# Design review: a minibinder against an SRCR domain-containing protein from Clupeocephala

Target sequence, possibly a single domain of the protein: MLFKVHFSFITPNKMFLFLPFCCKSDIRLVNGTGDCNGKVEIYQDGQWGTVCDDGWDINDAEVVCRQMGCGRAVSIHSSAHFGQGTGPILLDNVHCVGSERSITECRHNGFGRTNCHHGEDAGVTCSYGMWQSSQHHS

Starting minibinder, 81 residues: LPFFKSEAELLRQIRRYFLEKAMRKARRRARQSGDSSASSSAAVLAAAEAALRTPHMRRSMRQAAEHPAMFAALQQEQQQQ

The predicted pose of the binder on its target:
Amino acid sequence: MLFKVHFSFITPNKMFLFLPFCCKSDIRLVNGTGDCNGKVEIYQDGQWGTVCDDGWDINDAEVVCRQMGCGRAVSIHSSAHFGQGTGPILLDNVHCVGSERSITECRHNGFGRTNCHHGEDAGVTCSYGMWQSSQHHS
Amino acid sequence: LPFFKSEAELLRQIRRYFLEKAMRKARRRARQSGDSSASSSAAVLAAAEAALRTPHMRRSMRQAAEHPAMFAALQQEQQQQ
Repeated sequence: MLFKVHFSFITPNKMFLFLPFCCKSDIRLVNGTGDCNGKVEIYQDGQWGTVCDDGWDINDAEVVCRQMGCGRAVSIHSSAHFGQGTGPILLDNVHCVGSERSITECRHNGFGRTNCHHGEDAGVTCSYGMWQSSQHHS
Repeated sequence: LPFFKSEAELLRQIRRYFLEKAMRKARRRARQSGDSSASSSAAVLAAAEAALRTPHMRRSMRQAAEHPAMFAALQQEQQQQ
């Protein structure tokens, strides 16, 4: 199946190469024991930034875990459980329904609009992150 | 409720947890504004209580009530700060 590139009249069945891929290159989990648990960071405007834990809940974690390809959300984390970040705090009051393709598509206060500090950085554990720990391979 | 004496105790602990977080946020907001009247204990409490009444925070508190083990872990994480 093709998706149309904006101005092209070619058979619009050019699909995959013209769709922006959701999302994986713009999100990461850091300071976890593997790739599927950690502090949530989003790439925006040339910088990696964090998400405040205000209003952070399982619906938001589901979107993150799906966006990361890390299975289902198992747990949320707050209070900089995975350590404090140093970049901008990019998202606050994130309120995902849970079906979104990217966390930046969820409701939030607007990029960089927050009164949080890095002692409030949000994290997740995804189902695949429970088994990728170097301490957990037993 | 494997981590709490009763549902009533769980709900009380959930409200305390989220209220304390909201109060810290309210204090920080007041300092950034430079408004000394907003830094009073009464103003901070009022702002925090208003935050807890938002639909967003009500959903978060309900989720905590529905997942007591996760909530207990969140409390532990906060205390280790």

The site combined acidic loops with a small hydrophobic patch. The binder's first helix presented Lys21, Lys25 and Arg28 to target carboxylates, including Asp53, Asp54 and Glu120. Its third helix laid His56, Arg59 and Gln63 along target Gly55 to Asp60 and the neighbouring loop from Asn93 to Cys96. From its fourth helix, Met70 and Leu74 covered target Ile58 and Ile76, while Glu77 met target His77, Ser78 and His81.

All structures and outcomes here were computed, and none was measured. Each candidate was made from, and compared with, the best design so far, called the template.

## 1. H67R

Grafting H67R onto the starting design improved its predicted grip on the target. Binder His67, in the loop between the third and fourth helices, had rested against target Ile58. Arginine kept that contact and added a hydrogen bond to the backbone of target Val74, plausibly through its longer reach. Although binder Arg28 lost a hydrogen bond to the backbone of target Asn115, this candidate became the template.

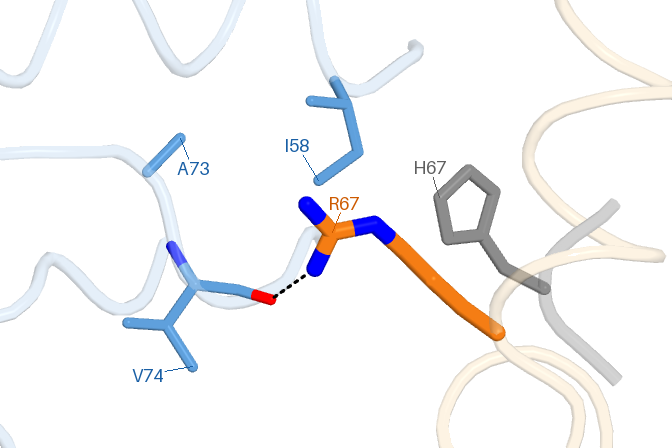
H67R, with the old side chain in gray, the new one in orange, and target Ile58, Ala73 and Val74 in blue. Throughout, dashed lines are the polar contacts of just the one model drawn; a bond that most other predictions lack is treated as absent in the text.

## 2. R28H

The R28H candidate was predicted to be a far worse binder than the template. In the first helix, binder Arg28 had formed salt bridges with target Asp54 and Glu120 and a hydrogen bond with Asn115. The candidate could not be placed reliably on the target. Histidine is shorter and mostly neutral, so it probably could not bridge those carboxylates.

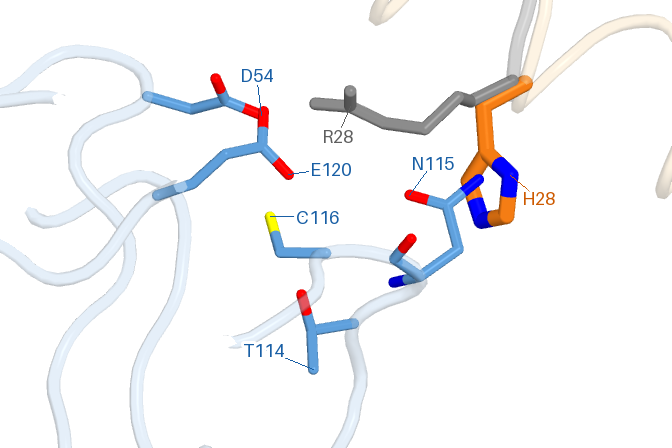
R28H laid onto the template's pose, beside target Asp54, Asn115 and Glu120.

## 3. S60H

Against the template, S60H lost on predicted binding. Binder Ser60, in the third helix, had hydrogen-bonded to target Asp57. Histidine instead lay against target Gly55 and Asp57 and bonded to the backbone of Trp56. The first helix also gained polar contacts, while binder Met70 lost touch with target Ser75. The new contacts apparently did not compensate for the fit of the small hydroxyl, and serine stayed.

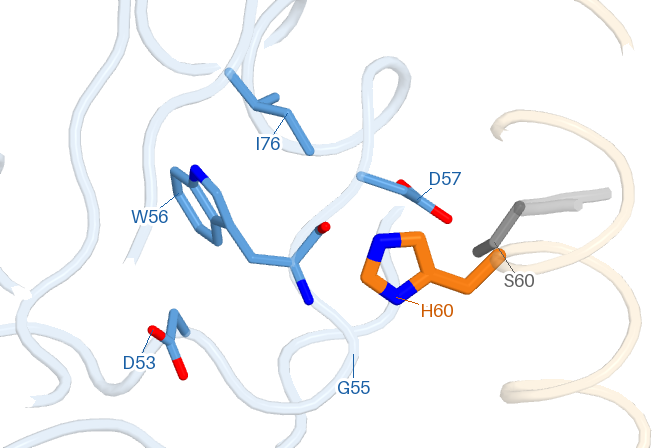
S60H beside target Gly55, Trp56 and Asp57.

## 4. M70F

With M70F, the modelled association with the target deteriorated sharply. Binder Met70, in the fourth helix, had nestled among target Ile58, Ser75 and Ile76, and no dependable pose emerged with phenylalanine. Both residues are hydrophobic, which suggests that shape mattered: a flexible methionine can follow a surface that a rigid ring cannot.

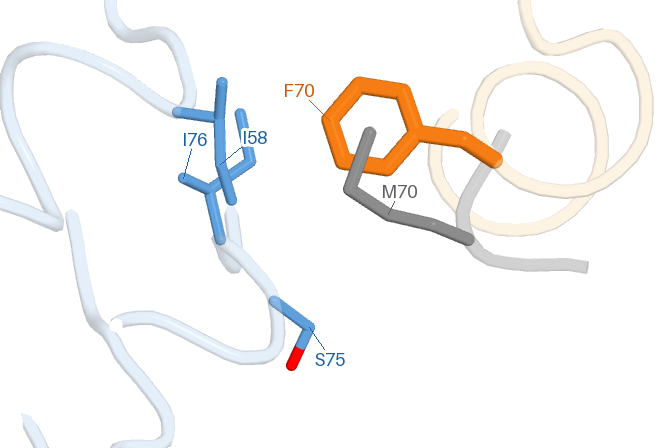
M70F with target Ile58, Ser75 and Ile76.

## 5. Q63K

Introducing Q63K into the template greatly loosened its predicted grip. From the third helix, binder Gln63 had lain against target Asp57 and Ile58, hydrogen-bonding to the Ile58 backbone and to Asn59. The lysine candidate's placement was uncertain. A positive charge might seem suited to this acidic region, but lysine only donates hydrogen bonds, whereas an amide also accepts them.

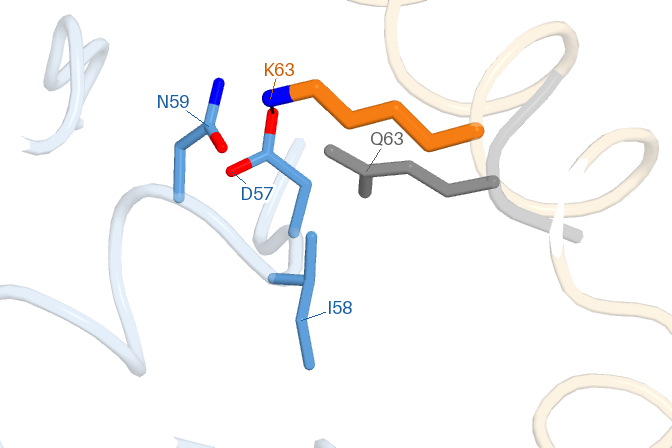
Q63K beside target Asp57, Ile58 and Asn59.

## 6. E77R

The E77R candidate was computed to bind far worse than the template. Binder Glu77, in the fourth helix, had hydrogen-bonded to target His77, Ser78 and His81 while lying against the histidine rings. Arginine yielded no trustworthy complex. Replacing an acceptor with a longer donor of opposite charge probably undid that network.

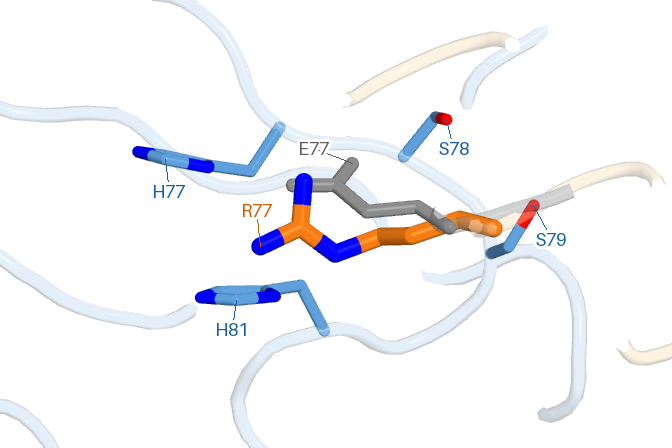
E77R laid onto the template's pose, near target His77, Ser78 and His81.

## 7. Q63E

Against the template, Q63E lost heavily on predicted binding. Glutamate nearly matches the shape of binder Gln63, which had fitted against target Asp57, Ile58 and Asn59, yet the candidate found no convincing pose. It lacks the amide's donor and would put a negative charge near target Asp57. Together with Q63K, this pointed to a need for a neutral amide.

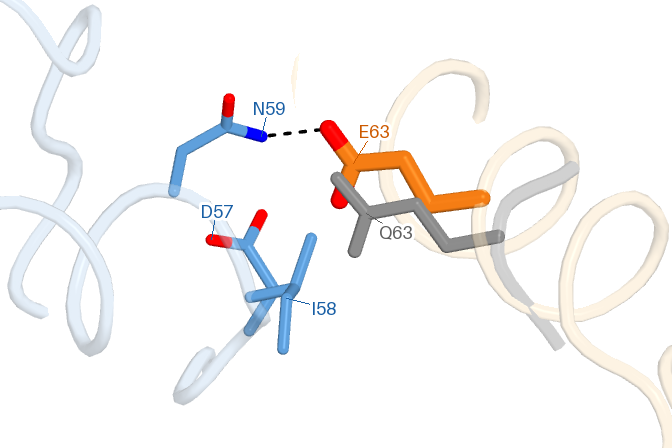
Q63E with target Asp57, Ile58 and Asn59.

## 8. R59I/L74I

With R59I/L74I, the computed association weakened greatly. Binder Arg59, in the third helix, had made a salt bridge with target Asp57 and a hydrogen bond to the Cys96 backbone. Binder Leu74, in the fourth, had covered target Ile76 and His77. The new contacts could not be established. Isoleucine cannot supply arginine's polar interactions and branches differently from leucine, so either substitution could have contributed.

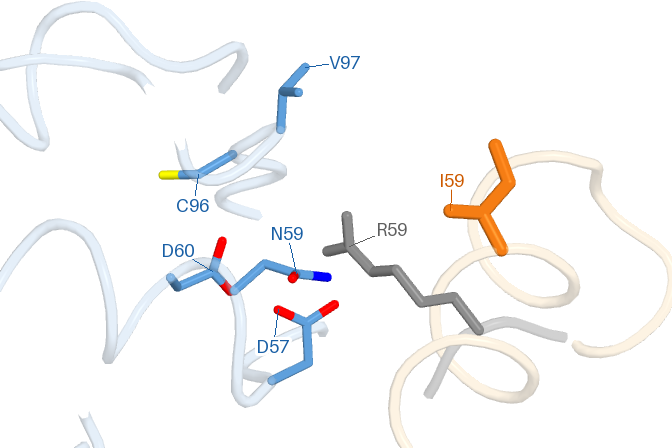
R59I near target Asp57, Asn59, Asp60 and Cys96.

## 9. R28N

Grafting R28N onto the template loosened its modelled grip. Binder Asn28 only grazed target Asn115, His117 and Glu120, and arginine's salt bridges to target Asp54 and Glu120 were gone. The loss was smaller than with histidine, but it again suggested that the position needed both length and positive charge.

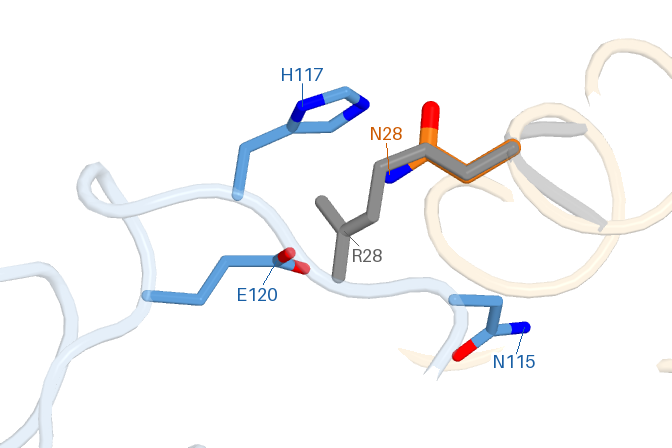
R28N near target Asn115, His117 and Glu120, with the old binder laid onto the new pose.

## 10. R28F

The R28F candidate was a far worse binder than the template in the prediction, and its position on the target was unresolved. Phenylalanine offers bulk, but nothing to pair with target Asp54 and Glu120 or to hydrogen-bond with Asn115. Both ring-bearing replacements for binder Arg28 fared worse than asparagine, perhaps because rings were harder to accommodate between these polar loops.

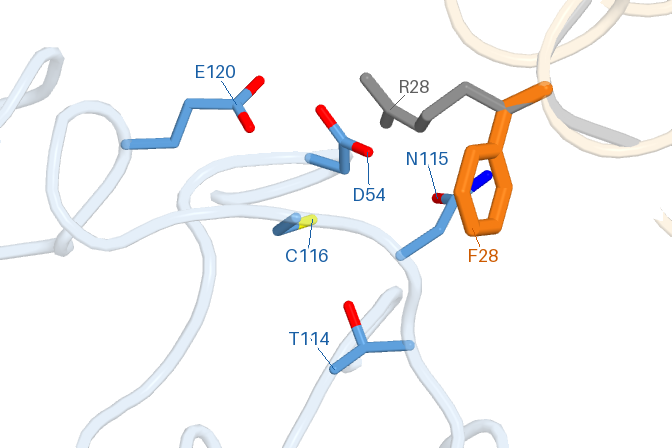
R28F laid onto the template's pose, beside target Asp54, Asn115 and Glu120.

## 11. R59M

Against the template, R59M lost by a wide margin on computed binding, and no reliable pose was obtained. Methionine retains much of binder Arg59's length, but cannot reproduce its salt bridge to target Asp57 or donate to the Cys96 backbone. The charged tip therefore appeared to matter, and its removal may have been enough to explain R59I/L74I.

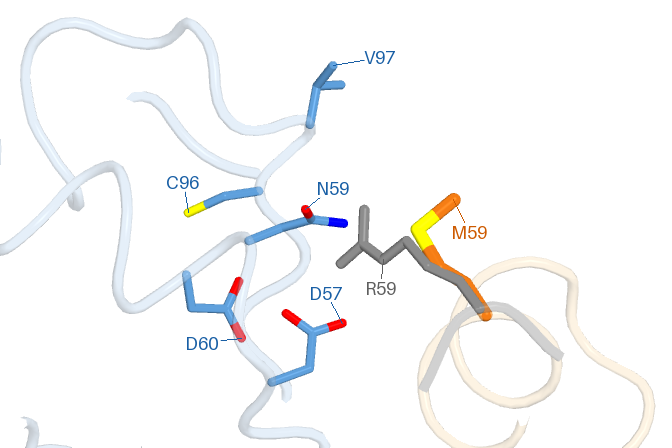
R59M with target Asp57, Asn59, Asp60 and Cys96.

## 12. L74Q

With L74Q, the predicted association deteriorated severely. Binder Gln74 still touched target Ile76 but gave up leucine's contact with His77, and binder Met70 also parted from target Ile76. A polar amide probably disturbed this hydrophobic cluster. A salt bridge gained between binder Lys25 and target Asp54 did not offset the loss.

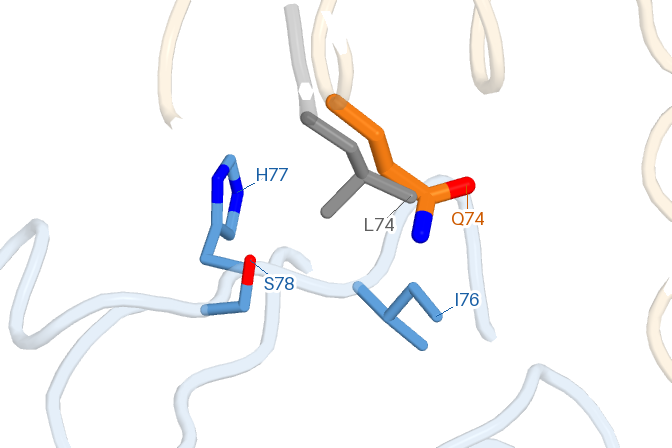
L74Q beside target Ile76, His77 and Ser78.

## 13. A73Q

Adding A73Q to the template improved its predicted grip. Binder Ala73, in the fourth helix, had made no lasting contact with the target, and glutamine only brushed target His77 and His81. Such faint contacts did not explain the gain. The candidate became the template, now carrying H67R/A73Q.

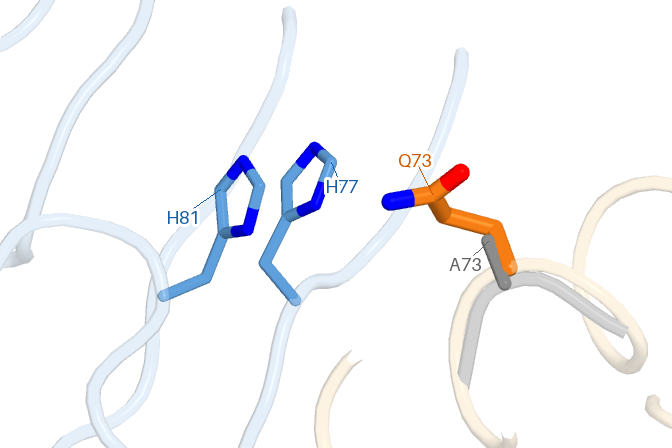
A73Q near target His77 and His81.

## 14. H56R/E77R

The H56R/E77R candidate was modelled as a far worse binder than the template. In the third helix, binder Arg56 still lay against target Gly55, Asn93 and His95, but lacked histidine's hydrogen bonds to the Gly55 and Val94 backbones. Binder Arg77 traded glutamate's bonds with target His77, Ser78 and His81 for bonds to the Ser79 and Ala80 backbones. Since E77R had been very damaging alone, the cost of H56R remained unknown.

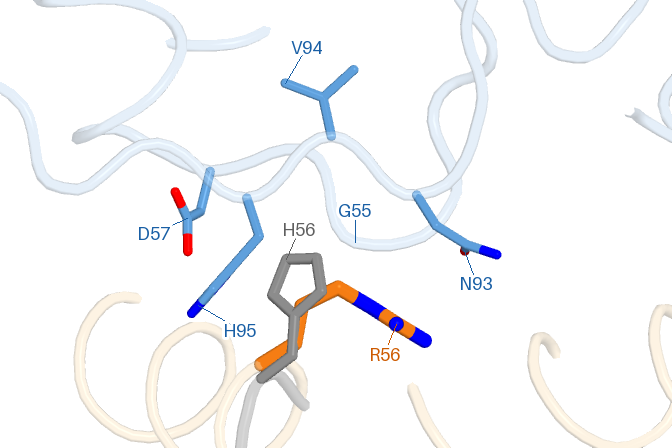
H56R with target Gly55, Asn93, Val94 and His95.

## 15. Y17F/R29P

Against the template, Y17F/R29P roughly tied on predicted binding. Both positions lay in the binder's first helix. Removing the hydroxyl of binder Tyr17 removed its hydrogen bond to target Ser78, while binder Pro29, like the arginine before it, scarcely reached target Asn115. The tie suggested that the bond was dispensable and that even proline, usually disruptive in a helix, was tolerated, though opposing effects could have cancelled. Neither substitution was kept.

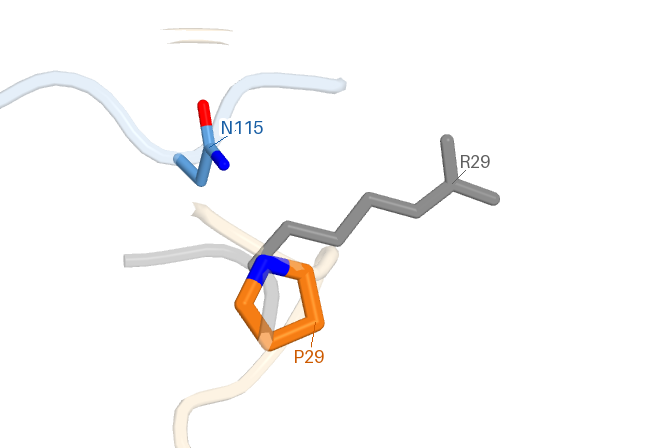
R29P beside target Asn115.

## 16. R29D/M57T

With R29D/M57T, the modelled association improved. Binder Asp29 formed a hydrogen bond with target Asn115, which arginine had only skimmed. In the third helix, binder Thr57 lost methionine's marginal contact with target Gly55. Hydrogen bonds also appeared from binder Gln32 to target Asn115 and from binder Glu77 to target Ser78. Closer engagement of Asn115 was a plausible cause, but neither substitution was tried alone. Both entered the template.

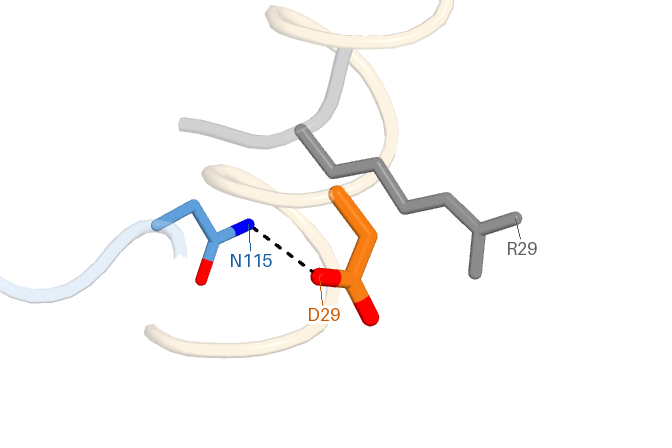
R29D beside target Asn115.

## 17. D29L/M70R

Grafting D29L/M70R onto the template greatly loosened its computed grip, leaving no credible pose. Leucine could not keep binder Asp29's hydrogen bond to target Asn115, and arginine would bring a charge to where binder Met70 had covered target Ile58 and Ile76. The earlier sensitivity of position 70 made M70R the likelier cause, although the effects were not separated. The template was retained.

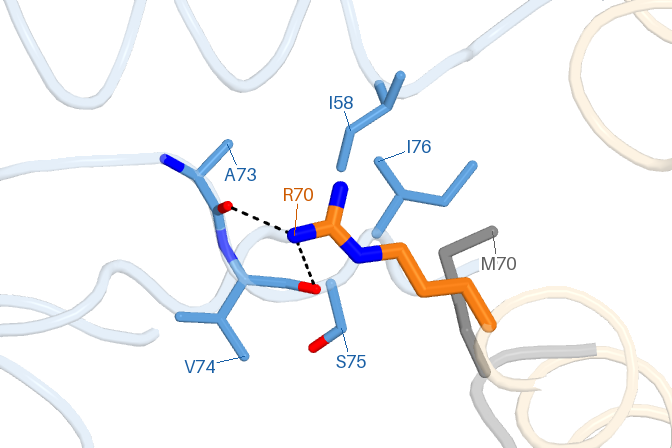
M70R with target Ile58, Ser75 and Ile76.

## The resulting design and what the target wants

The best design was candidate 16, carrying R29D/M57T/H67R/A73Q, and it was predicted to bind far better than the start.

Final sequence: LPFFKSEAELLRQIRRYFLEKAMRKARRDARQSGDSSASSSAAVLAAAEAALRTPHTRRSMRQAAERPAMFAQLQQEQQQQ

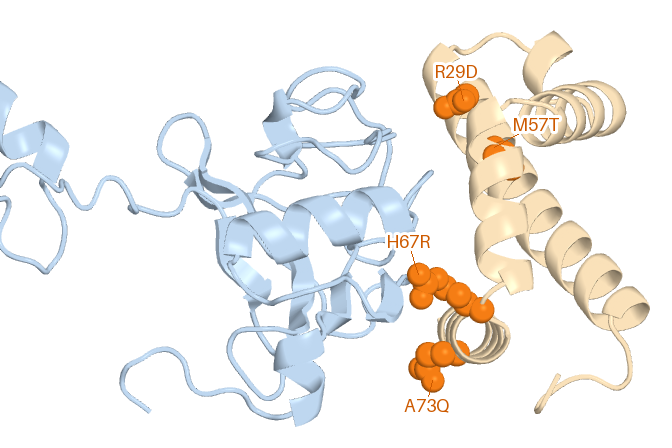
The final complex, with the target in pale blue, the binder in pale orange and the side chains that differ from the start as orange spheres.

At the acidic loops, the predictions favored long, positively charged side chains: binder Arg28 for target Asp54 and Glu120, and binder Arg59 for target Asp57. Along target Asp57 to Asn59, they preferred the small hydroxyl of binder Ser60 and the neutral amide of Gln63. The patch around target Ile58 and Ile76 was best served by the nonaromatic, hydrophobic Met70 and Leu74 of the binder, and target His77, Ser78 and His81 by an acceptor, binder Glu77. Binder His56 stayed against target Gly55 and His95 but was never varied alone.

The predicted gains came around this core. Binder Arg67 lay on target Ile58, though its bond to Val74 was absent from the final model, and binder Gln73 helped without any firm contact. Binder Asp29, introduced together with Thr57, bonded to target Asn115.

The predictions argued against removing the charge at binder position 28 or 59, placing histidine at 60, giving 63 either charge, putting an aromatic ring at 70, making 74 polar, or reversing the charge at 77. They favored keeping that core intact and trying polar side chains at its rim.